The target was an N-acyl homoserine lactonase family protein from Bacillota, possibly a single domain of it. The site lay along a mostly loop-forming stretch near its C-terminus and on neighbouring strands and helices. The binder was a 124-residue nanobody, numbered sequentially along its chain. Nothing was tested experimentally, so all structures, contacts and outcomes here are computed predictions.

Target sequence: MKMYVLDNGVIRIISDNKVTGGGTADIPIHSFLFDTPEGYVLFDTGCDPDGMSGAWPAHMQVNPYIAGENGYVQERLAQLGLACDDIRYVVVSHLHIDHAGGLKFFPNAEVIVSRTELCKTLRDYVRRDFSGFHMQSDIESWLKAEIRWRPVPEDIEEFTLLPGLRILNFGPGHSYGMLGILAELDSGAKYLLAADTIYTKEHIGPPVQIAGIAYDAKGYVKTVERIVQRSQDEGADILFGHDMEQFRTLTKSMEGYYD

Starting nanobody: DVQLVESGGGLVQPGGSLRLSCAYSGSIYILNQVDWYRQAPGKERELVAGIYVSRSDEADSTNYADSVKGRFTISRDSAKNTVYLQMNSLKPEDTAVYYCNADLANLFFSRNYWGQGTQVTVSS

A model of the two together, with the target as the first chain:
């Protein structure tokens, strides 16, 4: 199978000059497309195109999301000659603002998500608790689109979705329930897609560093240790969630792919 | 502004105890993690103990260097924004400047802050 790295733009950190040393820093938002004999698989969906234009609350716009030219997930797919309905599976690492914002475009895909992540996100919606990174507008868009959820039960630690694509269920950590992918490409090259379980290479430590906010600190640390061990055991390269240094080295979908 | 204040160092005899405190201020930041380091003269700074703060109803996660395991205990008082290092059965080898390093988050971003250090001296 082939893997495409989809550039979905950046979050620009400008809300605290004392923290940033008087400048700005961009963190990459990205997703991955797998072209397999069994169909297309998308890992994460980026941000909602309507977010910065009013769908997100003001405090979520302080560090602006900048999609760039064709940065929304549906636009990157179109540049590859794909419609959103061509996607057989969408795997979401978790349901935060920058990972599930484009999910509404995939009503005909089977959506692989942690059961714990889905259930607790919907609990936040019912309780009107929008203080975190799960957007009210995203949740409402999923309900309206009638998303075809395929929740991963808590007792399933991993499974093969398609030949060469294993879904890793990390449980609670960064969010309520985290998923990753271990991919083996046609060349035999292996990649472990960590998403927000590890933001950058530096967060591995030692000691392990929590990046941003973590829901379950014990689960977070165990997940980082599990990923590092699995990367070593498989000879897999780790692809981080928000590492601009790594991201700059990656071939983006408009330039090529990995095989 | 974020302020990180260490206290509780001092002179103690071998076998004695001290309790170090690491207090932070800055109401707009969330505490993710505190690590205690120490540095003896002519040595590299080394990790002693760490605590990872859970935002859920789950317990915090702690870790210790082998050299202090069973003698040192790290704990947190969330009401006081303070992390403690209880040091028991102190040995001359524990003599060092102790630093706390706090990781404080602002929703999308976190940063490590260092304290000024507090001297611990274990001698007869």
């Amino acid at each position: 199978m082939k893997m495409y790295v989809l550039d979905n733009g950046v979050i620009r950190i400008i809300s605290d000059n004392k923290v940033t040393g008087g400048g700005t820093a961009d963190i990459p938002i990205h997703s991955f497309l797998f072209d397999t004999p069994e169909g297309y698989v998308l890992f994460d969906t980026g941000c909602d195109p309507d977010g910065m234009s009013g769908a997100w609350p003001a405090h979520m716009q302080v560090n602006p999301y900048i999609a760039g030219e064709n940065g929304y997930v549906q636009e990157r797919l179109a540049q590859l000659g794909l419609a959103c309905d061509d996607i057989r599976y969408v795997v979401v690492s978790h349901l935060h603002i920058d990972h599930a914002g484009g999910l509404k475009f995939f009503p005909n895909a089977e959506v692989i998500v942690s059961r714990t992540e889905l259930c607790k996100t919907l609990r936040d919606y019912v309780r009107r608790d929008f203080s975190g990174f799960h957007m009210q507008s995203d949740i409402e868009s999923w309900l309206k689109a009638e998303i075809r959820w395929r929740p991963v039960p808590e007792d399933i630690e991993e499974f093969t979705l398609l030949p060469g694509l294993r879904i890793l269920n990390f449980g609670p950590g960064h969010s309520y329930g985290m998923l990753g992918i271990l991919a083996e490409l046609d060349s035999g090259a292996k990649y472990l897609l960590a998403a927000d379980t590890i933001y950058t290479k530096e967060h591995i430590g030692p000691p392990v560093q929590i990046a941003g906010i973590a829901y379950d600190a014990k689960g977070y640390v165990k997940t980082v240790e599990r990923i590092v061990q699995r990367s070593q055991d498989e000879g897999a390269d780790i692809l981080f969630g928000h590492d601009m240094e790594q991201f700059r080295t990656l071939t983006k979908s408009m330039e090529g792919y990995y095989d | 502004d974020v302020q990180l204040v260490e206290s509780g160092g001092g002179l103690v005899q071998p076998g004695g105890s001290l309790r170090l405190s690491c207090a932070y201020s800055g109401s707009i930041y969330i505490l993710n993690q505190v690590d205690w380091y120490r540095q003896a003269p002519g040595k590299e700074r080394e990790l002693v103990a760490g605590i990872y703060v859970s935002r859920s109803d789950e317990a915090d996660s702690t870790n210790y260097a082998d050299s202090v395991k069973g003698r040192f205990t790290i704990s947190r008082d969330s009401a006081k924004n303070t992390v403690y290092l209880q040091m028991n059965s102190l040995k001359p080898e524990d003599t060092a400047v102790y630093y706390c390093n706090a990781d404080l988050a602002n929703l999308f971003f976190s940063r490590n802050y260092w304290g000024q250090g507090t001297q611990v001296t274990v001698s007869s």

The first variant, I30M in CDR1 with R111N in CDR3, was predicted to boost binding greatly and became the incumbent. The starting design had no reliable placement on the target, whereas this one did. Yet Met30 made no lasting contact and Asn111 only grazed the target's Asp16 and Val19, so their contacts did not explain the gain.

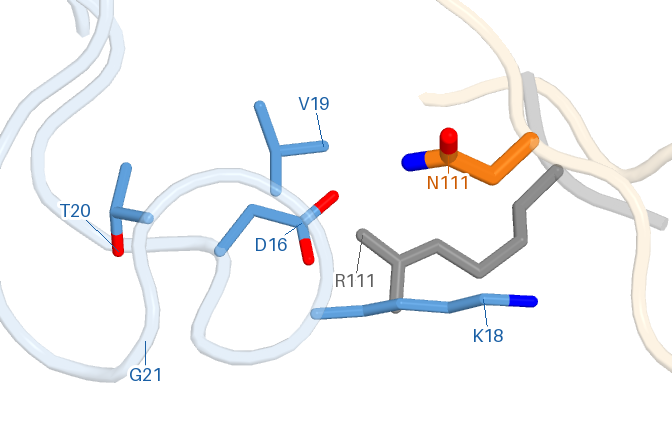
R111N near target Asp16, Lys18 and Val19, with the old side chain gray, the new one orange and target residues blue. Dashes in these pictures mark polar contacts in a single prediction; only those that persist from model to model count as bonds in the text.

Combining N32F, S56N and N112Y ranked far lower, leaving no dependable pose. In the incumbent, all three positions made hydrogen bonds to the target: Asn32 to the Gly212 backbone, Ser56 in CDR2 to the Tyr215 backbone, and Asn112 to Gln209. Phenylalanine's side chain cannot form such bonds, although any of the substitutions could have been responsible.

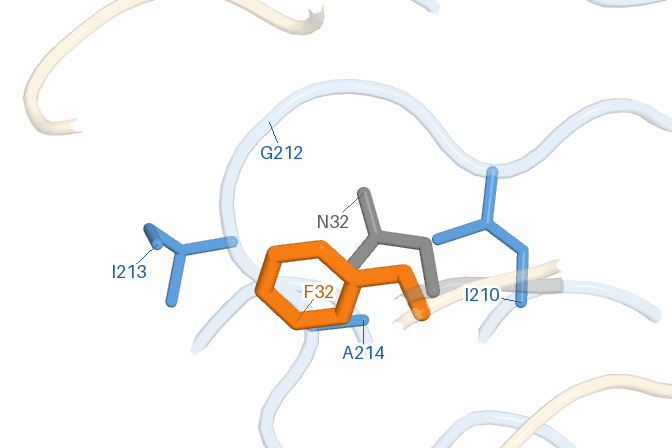
N32F beside target Ile210, Gly212 and Ile213.

Y52W with F109V was predicted to diminish binding sharply, and the variant could not be placed reliably. Tyr52 had hydrogen-bonded to the target's Val208 backbone while nestling against Val208, Ile210 and Val221. Phe109 had rested on the target's Ile13 and Asn63. Tryptophan may have been too bulky for its niche, or valine too short to replace the ring.

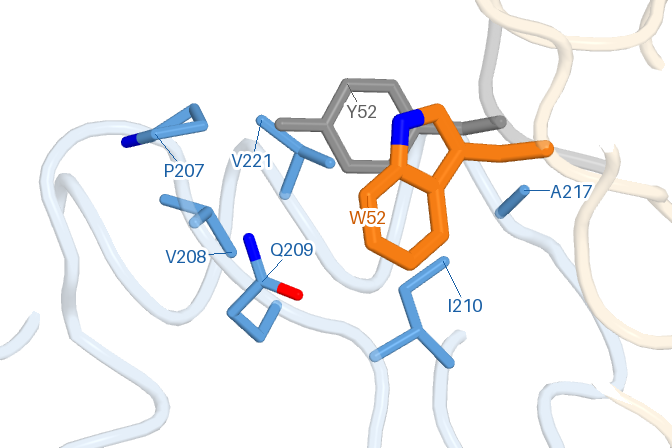
Y52W among target Val208, Ile210 and Val221.

The pair Y52L and N111K also ranked much lower. Of the tyrosine's target partners, Leu52 kept only Ile210, and Lys111 merely brushed the target's Lys18 and Val19. Binder Gln33, Arg55 and Phe108 lost contacts too. This suggested that hydrophobicity at position 52 was insufficient without tyrosine's reach and hydroxyl.

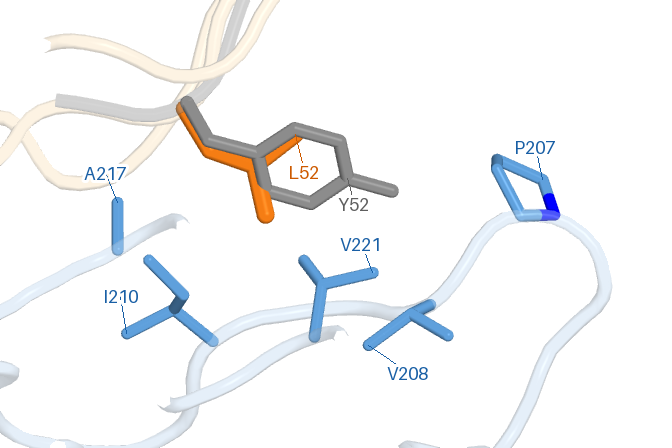
Y52L near target Val208, Ile210 and Val221.

With Q33S and L107P, the ranking fell steeply and no credible pose remained. Gln33 had hydrogen-bonded to the target backbone at Val208 and Ile210, a span serine would struggle to cover. Leu107 had only skimmed the target's His59, Met60 and Phe133, but proline could have distorted CDR3.

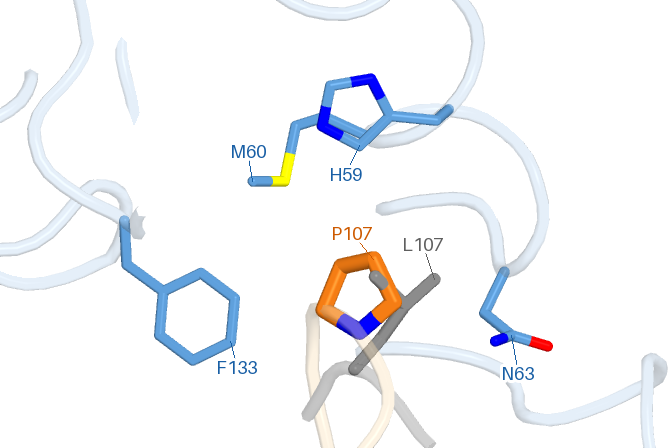
L107P beside target His59, Met60 and Phe133.

N32D plus Y113F was predicted to diminish binding substantially. Asn32 had engaged the target's Ile210 and Gly212, and Tyr113 had grazed its Asp16. Neither replacement held a contact, the nanobody shifted, and its Gln33 lost hold of the target backbone. Aspartate resembles asparagine in shape but cannot donate a side-chain hydrogen bond, which may have mattered here.

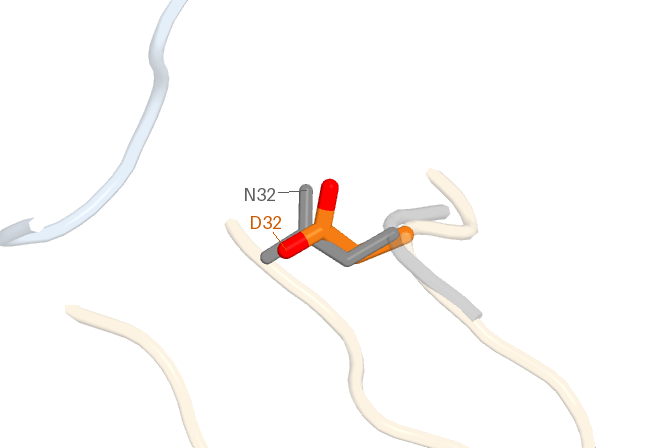
N32D, with the old binder laid onto the new pose and no target residue close enough to draw.

The variant carrying N32H, D35F and F108Y ranked higher and became the incumbent. His32 kept the hydrogen bond to the target's Gly212 backbone, added one at Ile210 and lay against Ala211. Phe35 settled on the target's Pro207, which aspartate had scarcely reached and which offers a natural seat for an aromatic ring. Position 108 traded the target's Ile11, Met60, Ile97 and Phe133 for Ile13 and Ile27. Binder Glu58 gained packing with target Tyr215, though some backbone bonds elsewhere were lost. No substitution could be credited alone.

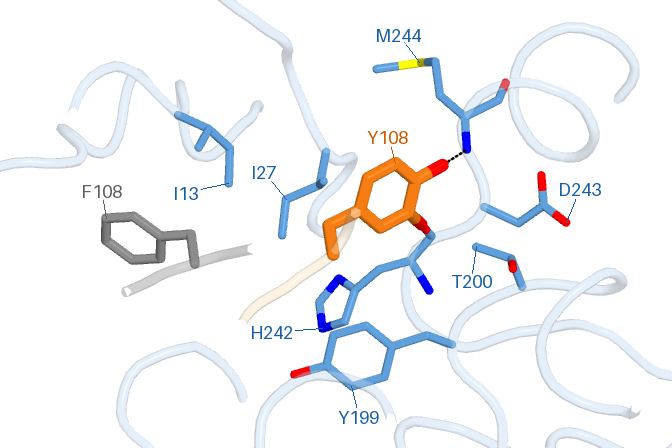
F108Y near target Ile13, Ile27 and Tyr199, with the old binder laid onto the new pose.

Together, H32N, F35D and F109S ranked far lower, with no trustworthy pose. The two reversions removed the histidine and phenylalanine that had met the target's Pro207 and Ile210 to Gly212, but an earlier incumbent had docked without them. Suspicion therefore also fell on Ser109, small and polar where phenylalanine had covered the target's Val19 and Ala25.

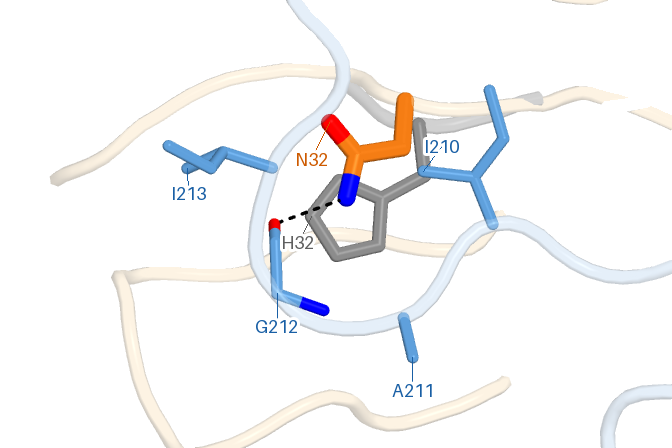
H32N beside target Ile210, Ala211 and Gly212.

A large predicted drop in binding followed L107E and Y113R. Leu107 had touched the target only lightly, while Glu107 made a backbone bond to its Gly212 but lay against the like-charged Asp16. Arg113 gave up tyrosine's contact with target Lys18, another like charge. The pose moved, and binder His32 and Gln33 lost their bonds to the target's Ile210 backbone.

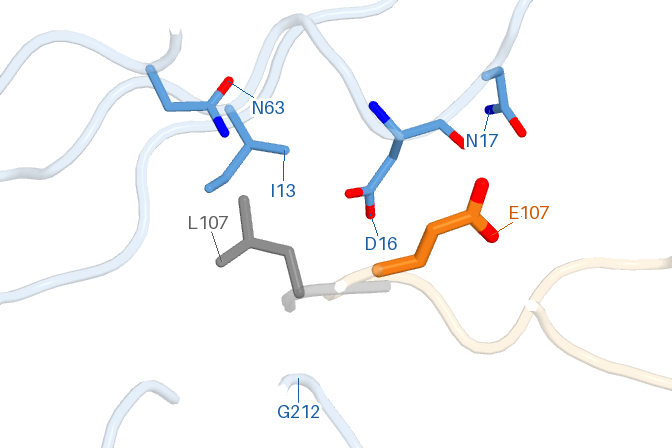
L107E near target Asp16, Asn17 and Gly212.

F35L with V53F ranked much lower. Leu35 left the target's Pro207, and Phe53 lost even valine's faint contacts with its Ile210, Ala214 and Ala217. In the shifted pose, binder His32 no longer bonded to the target backbone. New hydrogen bonds from CDR3 apparently did not compensate.

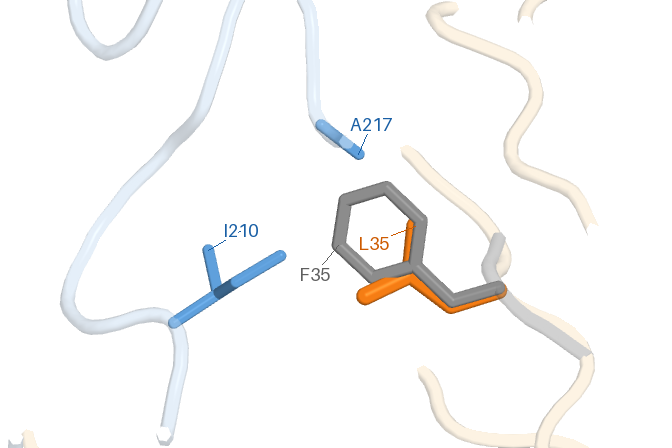
F35L near target Ile210 and Ala217, with the old binder laid onto the new pose.

The substitutions S54Q and S110N were predicted to diminish binding considerably. Gln54 kept serine's bond to the target's Ala217 backbone and added bonds to Asp216 and Lys218, while position 110 swapped target His203 for the Ile210 backbone. However, the nanobody moved, its Arg55 lost a backbone bond to target Ala214, and its Glu58 came off Tyr215. The longer side chains may have bought local contacts at the expense of overall fit.

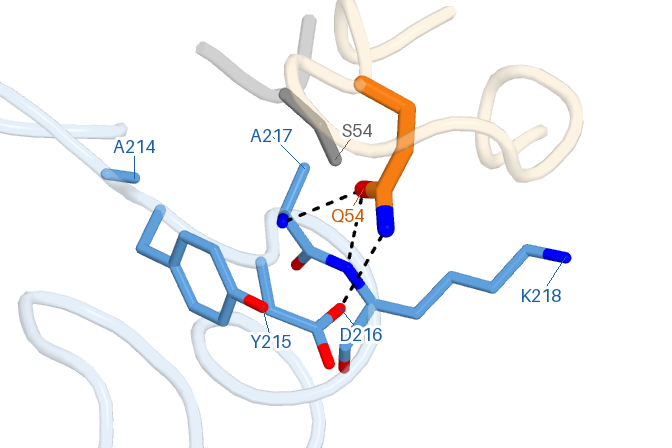
S54Q beside target Asp216, Ala217 and Lys218.

Pairing S56A with Y108F lowered the ranking markedly. Phe108 still met the target's Ile13 and Ile27 and added Ile11, but Ala56 lost serine's hydrogen bond and packing at target Tyr215. The pose shifted and binder His32 lost contacts. Each substitution removed a hydroxyl, and the contacts pointed to serine's as the costlier loss.

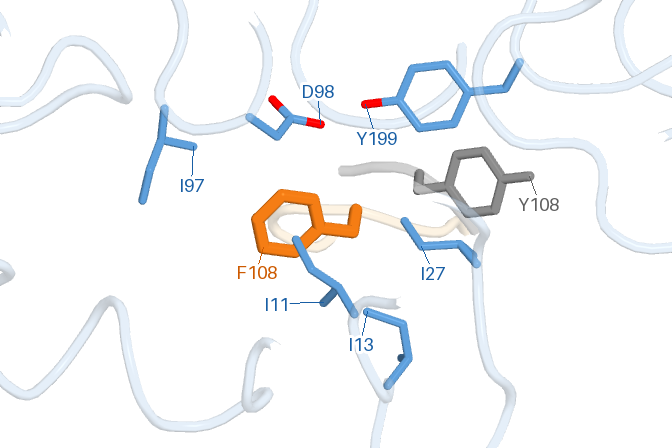
Y108F near target Ile11, Ile13 and Ile27, with the old binder laid onto the new pose.

F35H and S56W together ranked far lower and yielded no convincing pose. Histidine put a more polar ring where phenylalanine had met the target's Pro207. Tryptophan replaced the small serine that had fitted against target Tyr215, and may simply have lacked room.

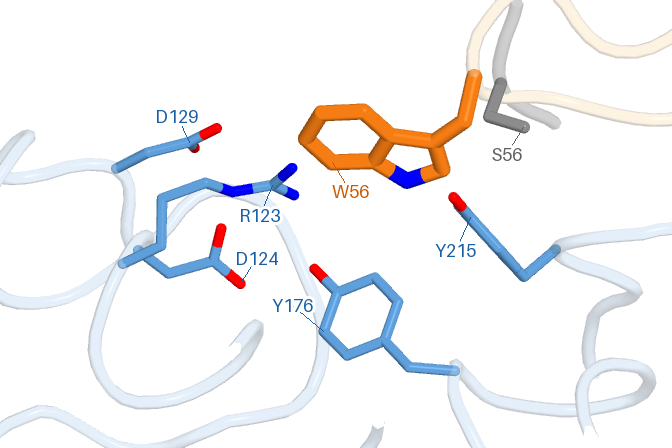
S56W near target Asp129, Tyr176 and Tyr215, with the variant laid onto the earlier design's pose.

For S54A with L107G, the model predicted greatly diminished binding. Alanine could not keep serine's bond to the target's Ala217 backbone, and glycine dropped leucine's light contacts while possibly loosening CDR3. The nanobody shifted, and its His32 again lost the bond to target Ile210.

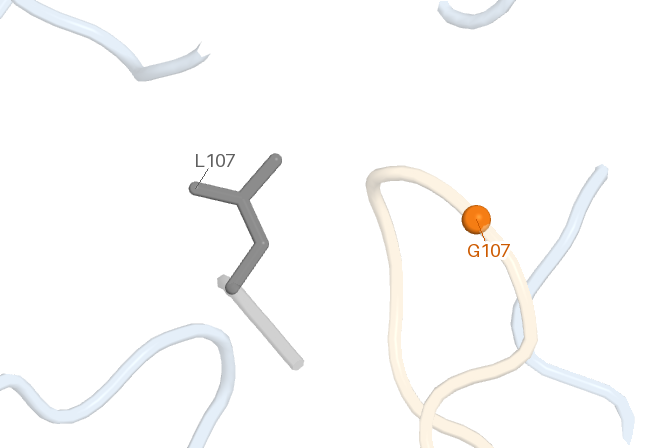
L107G, with the old binder laid onto the new pose and no target residue close enough to draw.

R55Y with F109L was predicted to boost binding, and this variant became the incumbent. Like arginine, Tyr55 lay against the target's Ile213 and made a backbone bond to Ala214. Leu109 kept contact with target Ala25 and exchanged Val19 for Ile13. An uncharged ring and a flexible hydrophobic side chain plausibly suited these nonpolar surfaces, but such similar contacts did not reveal which substitution helped.

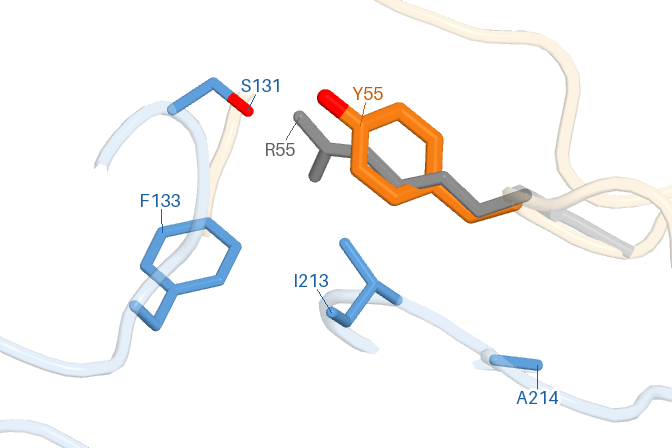
R55Y near target Phe133, Ile213 and Ala214.

The combination of Y52S, E58D and L104P ranked far lower, without a reliable pose. Serine could not fill tyrosine's place among the target's Val208, Ile210 and Val221. Aspartate shortened a side chain that had hydrogen-bonded to target Tyr215, while keeping its negative charge near Asp216. Leu104 had made no stable contact, though proline might have reshaped CDR3.

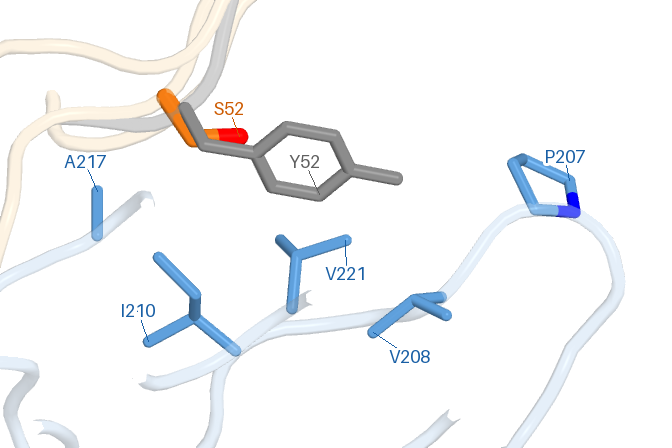
Y52S near target Val208, Ile210 and Val221, with the variant laid onto the earlier design's pose.

The best design carried I30M, N32H, D35F, R55Y, F108Y, F109L and R111N. It ranked far higher than the start, with a confidently predicted interface.

Final nanobody: DVQLVESGGGLVQPGGSLRLSCAYSGSIYMLHQVFWYRQAPGKERELVAGIYVSYSDEADSTNYADSVKGRFTISRDSAKNTVYLQMNSLKPEDTAVYYCNADLANLYLSNNYWGQGTQVTVSS

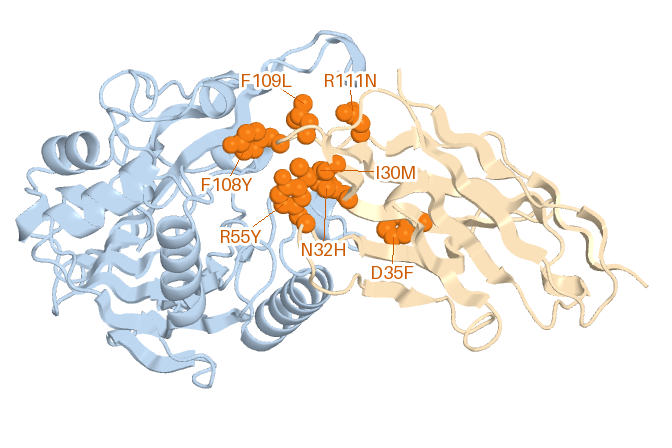
The final complex, with the target pale blue, the binder pale orange and side chains that differ from the start shown as orange spheres.

The predictions favored a binder that followed the target from Pro207 to Ala217, hydrogen-bonding to its backbone and covering its nonpolar side chains. In CDR1, that meant donors at His32 and Gln33, with Phe35 over target Pro207. In CDR2, it meant Tyr52 in the niche formed by target Val208, Ile210 and Val221, small hydroxyl-bearing serines at 54 and 56, and Tyr55 against target Ile213. CDR3 supplied sizeable side chains for hydrophobic contact, with Leu107 on target Phe133, and Tyr108 and Leu109 over target Ile11, Ile13, Ala25 and Ile27.

Because substitutions always came in groups, single-position preferences remained inferences. With that caveat, the predictions disfavored replacing binder Tyr52, Ser54 or Ser56, putting aspartate or phenylalanine at 32, using valine or serine at 109, and placing proline, glycine or glutamate at 107. Above all, they disfavored new contacts that came with a loosening of CDR1's hold on the target around Ile210.